# Nanobody variants against a DUF2141 domain-containing protein

The target is a DUF2141 domain-containing protein from Flavobacteriaceae.

Target sequence: MKCITPILLLLSALCTAQHTITVSVENVKNSNGAIRAALYDSSDSFLKFDAVFASTASKATPTTTVLVFKDIPSGAYGIALFHDENDNGEMDTNWMGIPKEKVAFSKARMKAFGPPDFEECKFAVQKDINLVIEL

Starting nanobody, numbered sequentially rather than by an antibody scheme: EVQLVESGGGVVQPGGSLRLSCAASAFLIIWWGMSWVRQAPGKGPEWVSSIGPFFGETYYADSVKGRFTISRDNSKNTLYLQMNSLRPEDTALYYCARKASDSYGDYDKSSQGTLVTVSS

Predicted structure:
């Protein structure tokens, strides 16, 4: 029983410690639609619709809406989120039509000319964490 | 790498029309303020038009208002400038640029430029 590949796969599965990111989204104005969030893991992927590391959504709840990213490996990440009041979008394809005032980021804010870069939004995940992001 | 590549310049008679295109790569234009800038021979850069992120409010220099229209197609990641009722004074090198701040004329990426000549 010394050279069974299934034993190595089992050990690898047991070593995959993963974390929960809980995001408290503040300043939610109304209960229309959903709050949708994308998690990015690099500058190269940041804000590209086909390169989201993970996504989550929750029904909008004023004044605070809670989003949860489960099973996130240790690393550095950035979050972009928006209030989809019409419930007409999916995170990975439909940022179009959302006003810039309905978009928010981890650790940074949307600017009149463009978004923050990934480094401005970046936060570390080494254990379960809680974040506050204001719309 | 972030690139902006424009096309659509040429020679046109006064009163004619041209459409300029600016294709972006390595970033999505929906996220950014974008501008068209022109430079006539022997002159400094002159701002022509801008479009804001997302729902994209549009802005125009007084010299082009009512004649030029800025737009973008987010599915093609491309910015446009429709230029109608062209005049000899519109002759310039036209380039597109991505805004770097709220400050006038502050850009972090620009295209090479395409020549527009308006003459009979």
């Amino acid at each position: 029983m010394k050279c069974i590949t299934p034993i190595l796969l089992l050990l690898s599965a047991l070593c995959t410690a993963q974390h929960t990111i809980t995001v408290s989204v503040e300043n939610v104005k109304n209960s229309n639609g959903a709050i949708r969030a994308a998690l990015y893991d690099s500058s190269d992927s940041f804000l590209k619709f086909d390169a989201v590391f993970a996504s989550t959504a929750s029904k909008a709840t004023p004044t605070t809406t809670v989003l949860v990213f489960k099973d996130i490996p240790s690393g550095a990440y950035g979050i972009a989120l928006f209030h989809d009041e019409n419930d007409n979008g999916e995170m990975d394809t439909n940022w179009m039509g959302i006003p810039k005032e309905k978009v928010a980021f981890s650790k940074a804010r949307m600017k009149a000319f463009g978004p923050p870069d990934f480094e401005e939004c970046k936060f570390a995940v080494q254990k379960d964490i809680n974040l506050v992001i204001e719309l | 790498e972030v690139q902006l590549v424009e096309s659509g310049g040429g020679v046109v008679q006064p009163g004619g029309s041209l459409r300029l295109s600016c294709a972006a790569s390595a970033f999505l234009i929906i996220w950014w303020g974008m501008s068209w800038v022109r430079q006539a021979p022997g002159k400094g850069p002159e701002w022509v038009s801008s479009i804001g992120p997302f729902f994209g409010e549009t802005y125009y220099a007084d010299s082009v208002k009512g004649r030029f229209t800025i737009s973008r197609d987010n599915s093609k990641n491309t910015l446009y400038l429709q230029m109608n009722s062209l005049r000899p004074e519109d002759t310039a090198l036209y380039y597109c640029a991505r805004k770097a701040s709220d400050s006038y004329g502050d850009y972090d990426k620009s295209s090479q430029g395409t020549l527009v000549t308006v003459s009979s």

All structures and binding outcomes here are computed predictions, not measurements.

## Trial 1: F55→L

Is predicted binding to the target preserved, improved, or reduced following the binder mutation F55→L?

Result: Improved. F55 lies against the target's G97, I98 and P99, where a helix gives way to a loop. Leucine keeps G97 and P99 but lets go of I98. No added contact explains the gain, though a smaller nonpolar side chain may fit this turn more easily. L55 is carried forward.

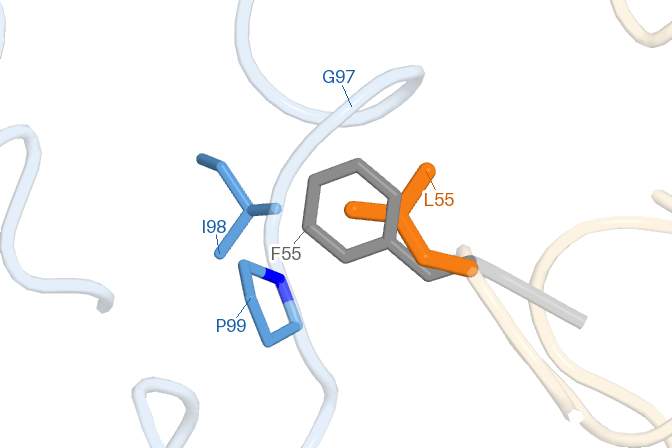
F55→L beside target G97, I98 and P99, with the old side chain gray, the new one orange and target residues blue. The close-ups each come from a single predicted structure, whose polar contacts are dashed; the text counts only contacts that most of the models share.

## Trial 2: W32→Y

Does W32→Y give the target a stronger predicted partner than the running best?

Result: No, a roughly equivalent one. W32 covers the target loop at F113, G114 and P115, whereas tyrosine reaches only P115. Meanwhile, binder S101 gains contact with target K111 and G114 and a backbone hydrogen bond with F113, which may offset the loss. The running best keeps W32.

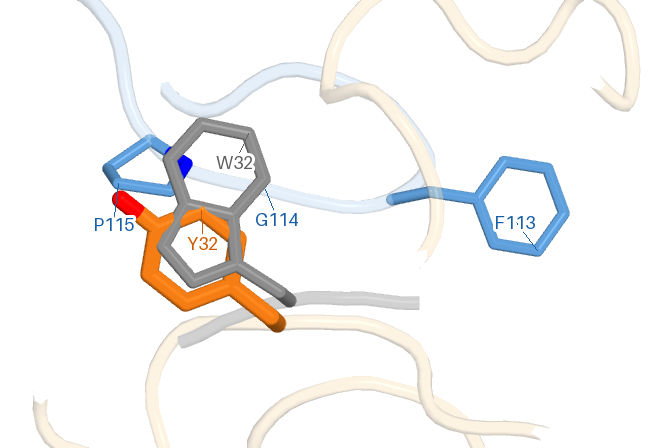
W32→Y beside target F113, G114 and P115.

## Trial 3: W31→E

Does W31→E raise, lower, or preserve predicted binding?

Result: Lowers it sharply. W31 nestles among the target's L47, W95, V103, F105 and P115 and hydrogen-bonds to the backbone of L47. The glutamate variant cannot be placed reliably on the target, probably because a short, charged side chain is a poor substitute for a large ring in this hydrophobic pocket. W31 stays.

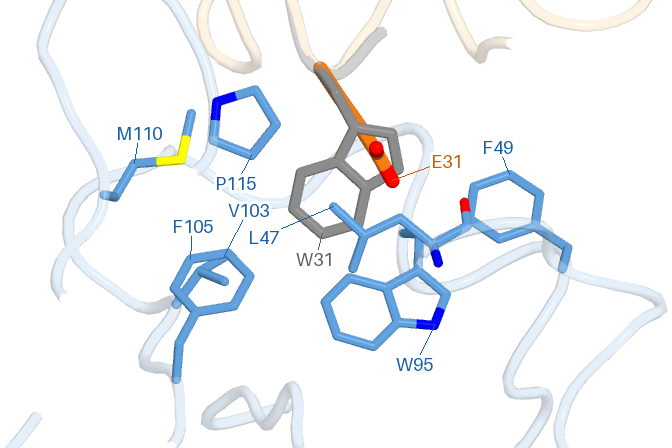
W31→E laid onto the earlier design's pose, among target residues including L47, W95 and F105.

## Trial 4: P53→L

Could P53→L cost the binder some of its predicted grip?

Result: Yes, the grip loosens. P53 rests on target M110, A112 and F113. Leucine trades A112 for target K100, and binder W31 picks up M110. The new contacts do not make up the difference, which suggests that proline's compact shape or rigid backbone suits this loop. P53 is retained.

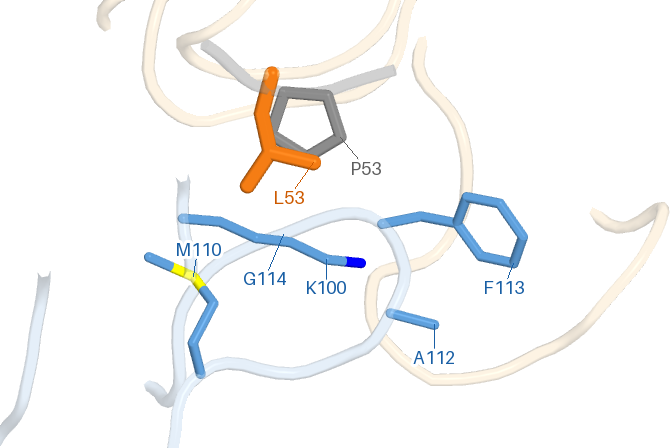
P53→L near target K100, M110, A112 and F113.

## Trial 5: K99→G

Suppose K99→G were present. Would the nanobody be predicted to become a poorer binder?

Result: No, about as good as before. K99 leans on target F113, which glycine only grazes, and binder W32 and P53 also lose F113. In exchange, binder F54 reaches target W95, while binder S101 meets target K111 and forms a backbone hydrogen bond with A112. These shifts appear to cancel out, and the running best keeps K99.

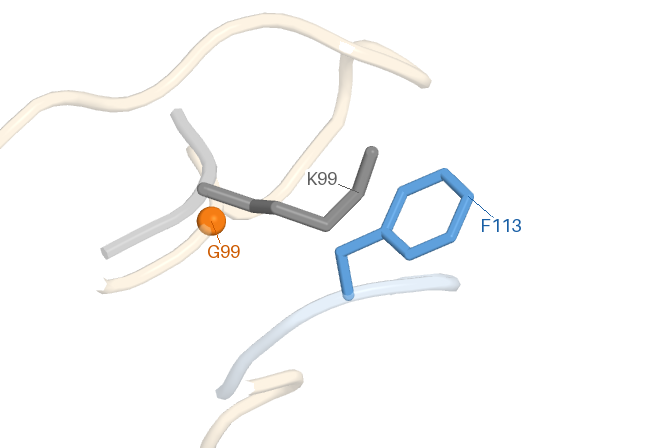
K99→G beside target F113.

## Trial 6: P53→Y

Following P53→Y, is modelled binding preserved, improved, or reduced?

Result: Greatly reduced. Proline fits against target M110, A112 and F113, but with tyrosine no dependable bound arrangement emerges. The bulky ring plausibly crowds that loop, and the binder also loses proline's backbone restraint. The mutation is dropped.

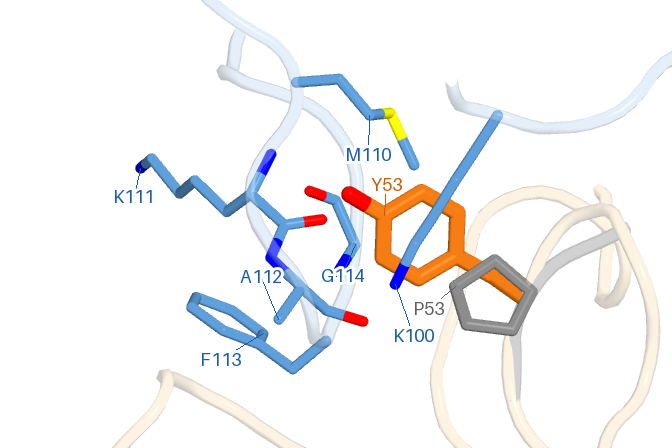
P53→Y laid onto the earlier design's pose, near target M110, A112 and F113.

## Trial 7: D102→R

Is D102→R expected to give the target a stronger partner than the running best?

Result: No, a far weaker one. D102 only brushes target A112 and F113, yet arginine leaves the binder's placement uncertain. Such light contacts do not explain so large a loss. A longer side chain of opposite charge might disturb the binder's own loop or be repelled by target lysines. D102 stays.

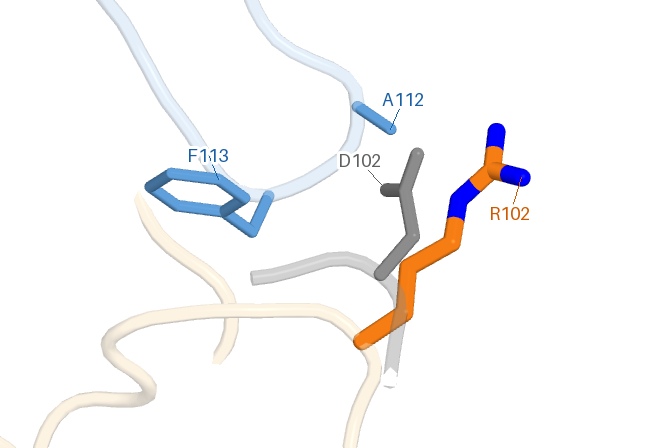
D102→R beside target A112 and F113.

## Trial 8: I30→H

Is I30→H predicted to raise, lower, or preserve binding?

Result: It lowers it steeply. In the running best, I30 makes only glancing contact with target F49, W95, M96 and G97. The histidine variant has no trustworthy position on the target. A flat, polar ring may be ill suited to the edge of this mostly nonpolar patch. I30 is kept.

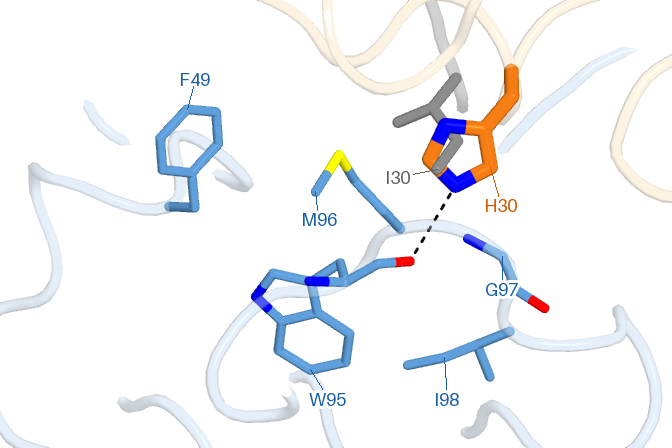
I30→H near target F49, W95, M96 and G97.

## Trial 9: L28→V

Could L28→V cost the binder some of its modelled grip?

Result: No, the grip tightens. L28 touches K48 and F49 in a target loop. Valine holds only F49 in this comparison, although later models of the same design show K48 as well. The contacts alone do not account for the gain, but a shorter hydrophobic side chain may sit more comfortably against the F49 ring. V28 joins L55 in the running best.

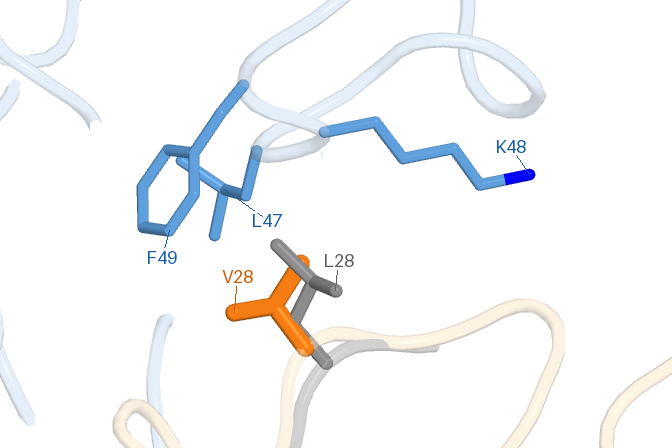
L28→V beside target L47, K48 and F49.

## Trial 10: A100→L

Suppose the binder carried A100→L. Would it be a poorer partner in the predictions?

Result: Yes, a poorer one. A100 skims target F113, and leucine finds no lasting contact with the target. Elsewhere, binder I30 loses target M96, binder W31 loses target W95, and binder L55 loses target G97. The extra bulk seems to shift the nanobody away from that helix. A100 remains.

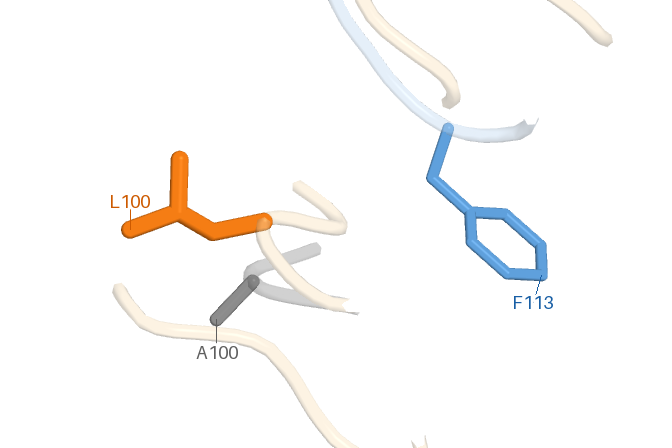
A100→L beside target F113.

## Trial 11: P53→F

Is computed binding preserved, improved, or reduced by P53→F?

Result: Greatly reduced. Proline's seat on target M110, A112 and F113 gives way to a complex that cannot be modelled with confidence. Phenylalanine fares like tyrosine, so the hydroxyl is unlikely to be the problem. Size is a better explanation, since leucine costs less than either ring. P53 stays.

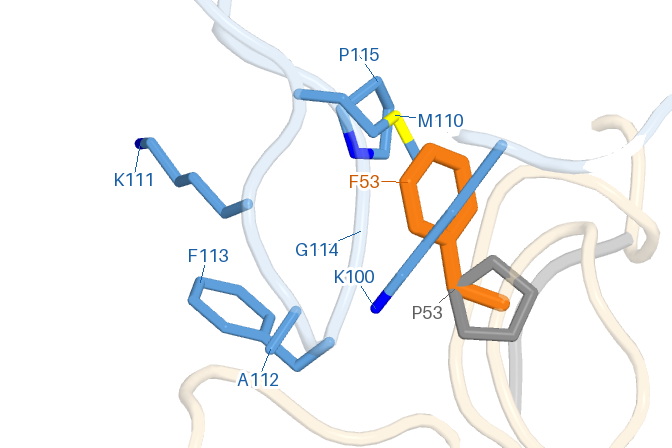
P53→F laid onto the earlier design's pose, near target M110, A112 and F113.

## Trial 12: F54→L

Would F54→L give the target a stronger predicted partner than the running best?

Result: Yes, a stronger partner. F54 contacts target I98, P99, K100, V103 and M110. Leucine retains K100 and V103, gives up the others and adds W95.

Its neighbors gain too: binder P53 reaches target K100, and binder L55 both rests on target I98 and forms a backbone hydrogen bond with it. Removing the ring may let this whole binder loop settle closer. L54 is carried forward with V28 and L55.

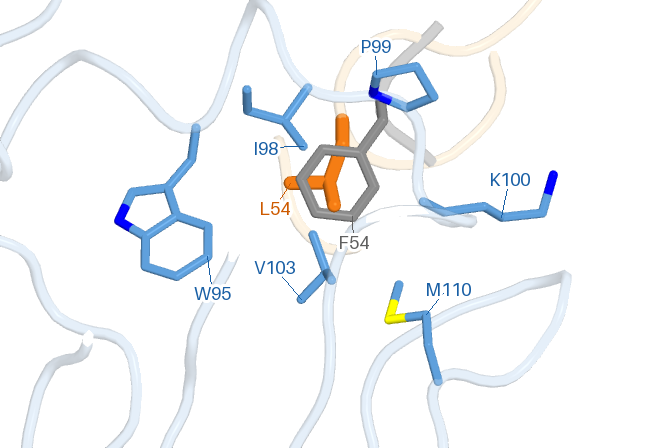
F54→L among target W95, I98, P99, K100, V103 and M110.

## Trial 13: V28→Y

Does V28→Y raise, lower, or preserve modelled binding?

Result: Lowers it. Tyrosine touches the same target residues as valine, K48 and F49, so the differences lie farther off. Binder P53 loses target K100, and binder L54 swaps target W95 for M110. Making room for the large ring may tilt the nanobody. V28 is kept.

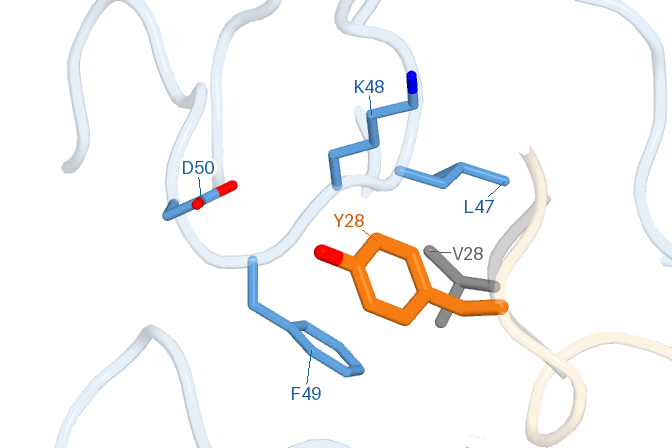
V28→Y beside target L47, K48, F49 and D50.

## Trial 14: W31→Q

Might W31→Q cost the binder some of its predicted hold on the target?

Result: Yes, a great deal of it. W31 fills the space among target L47, W95, V103, F105, M110 and P115, while the glutamine variant finds no convincing way to dock. Glutamine is neutral and can donate a hydrogen bond, yet it fares like glutamate. This points to the missing ring, more than charge, as the cause in both cases. W31 remains.

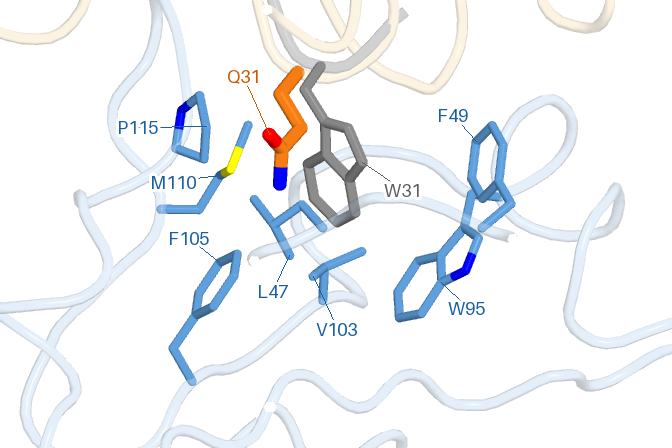
W31→Q laid onto the earlier design's pose, among target residues including L47, W95 and F105.

## Trial 15: V28→N

With V28→N in place, would the nanobody be expected to bind more poorly?

Result: Yes, more poorly. Valine contacts target K48 and F49, but asparagine keeps only F49, and binder P53 slips off target F113. The two side chains are similar in size, so the polar amide is probably the weaker match for an aromatic ring and the carbon chain of a lysine. V28 stays.

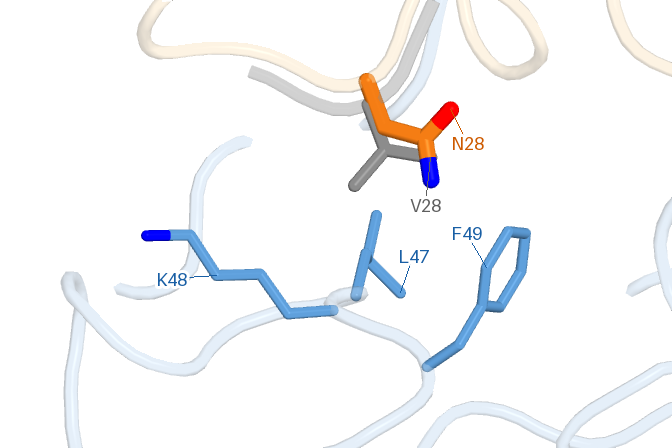
V28→N beside target L47, K48 and F49.

## Trial 16: S101→W

After S101→W, is predicted binding preserved, improved, or reduced?

Result: Severely reduced. S101 just reaches target F113, and with tryptophan the binder has no well-defined position. The serine comes up against this target loop in the W32→Y and K99→G variants, so there may be too little room for a large ring. S101 is retained.

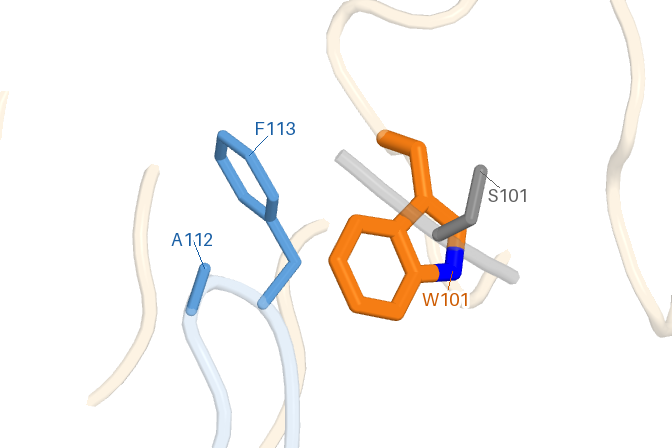
S101→W beside target A112 and F113.

## Trial 17: W32→M

Is W32→M predicted to make a stronger partner than the running best?

Result: No, a much weaker one. W32 spans target F113, G114 and P115, whereas methionine yields no reliable complex. Since tyrosine is tolerated here in an earlier design, the site seems to need a flat aromatic face, which a flexible hydrophobic chain cannot supply. W32 stays.

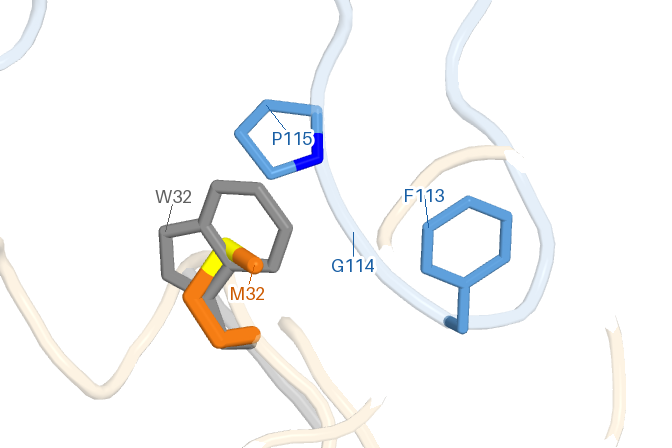
W32→M laid onto the earlier design's pose, beside target F113, G114 and P115.

## Trial 18: L54→I

Does L54→I raise, lower, or preserve computed binding?

Result: Lowers it. Isoleucine keeps target K100 and V103 but loses W95, adding I98, P99 and a backbone hydrogen bond with G97. Binder W31 loses target M110, and binder P53 loses target K100 and A112. Branching nearer the backbone may reposition the loop at the expense of these other contacts. L54 is kept.

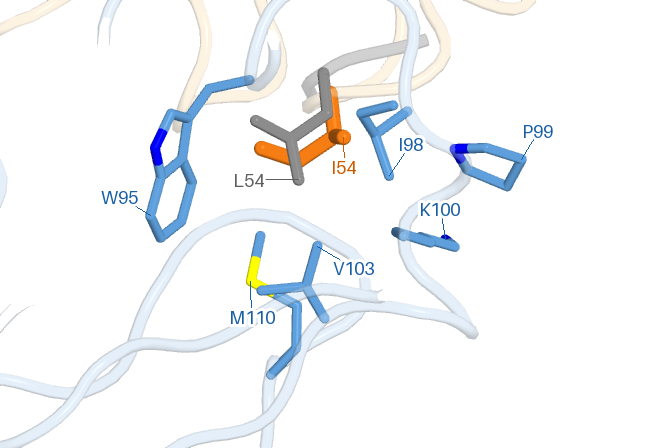
L54→I among target W95, I98, P99, K100, V103 and M110.

## Which design ranks highest?

The overall best carries L28→V/F54→L/F55→L. Its predicted binding is far better than that of the starting nanobody, and its interface is modelled with moderate confidence.

Final sequence: EVQLVESGGGVVQPGGSLRLSCAASAFVIIWWGMSWVRQAPGKGPEWVSSIGPLLGETYYADSVKGRFTISRDNSKNTLYLQMNSLRPEDTALYYCARKASDSYGDYDKSSQGTLVTVSS

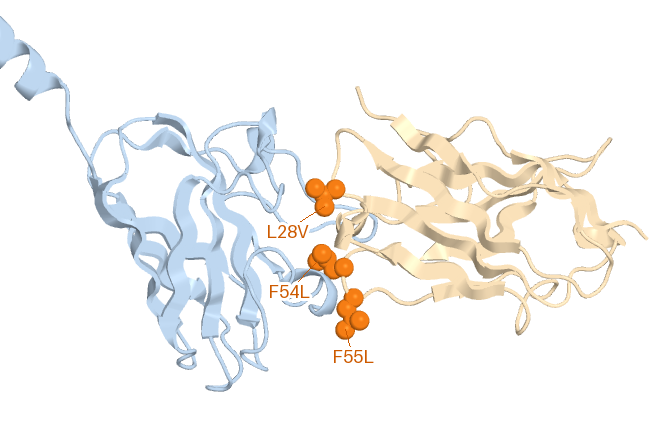
The final complex, with the target pale blue, the binder pale orange and the side chains that differ from the start as orange spheres.

## What does this target want from a binder?

The predictions favor a largely hydrophobic surface built around binder W31, which fills the pocket lined by target L47, W95, V103, F105, M110 and P115. Against the target loop around F113, they favor an aromatic ring at binder position 32 and proline at 53. Binder G33 adds a backbone hydrogen bond to F113, while the contact from binder K99 appears dispensable.

Around this core, modestly sized aliphatic side chains rank best. Binder V28 meets target K48 and F49, and binder I30 meets target F49, W95 and M96. Binder L54 sits on target W95, K100 and V103, while binder L55 lies along target G97 to P99, with backbone hydrogen bonds to M96 and I98.

On the binder, the predictions argue against polar replacements at 28, 30 and 31, methionine at 32, and phenylalanine or isoleucine in place of L54. They also disfavor added bulk at 28, 53, 100 and 101 and arginine at 102, even though the original residues at 100 to 102 hardly touch the target.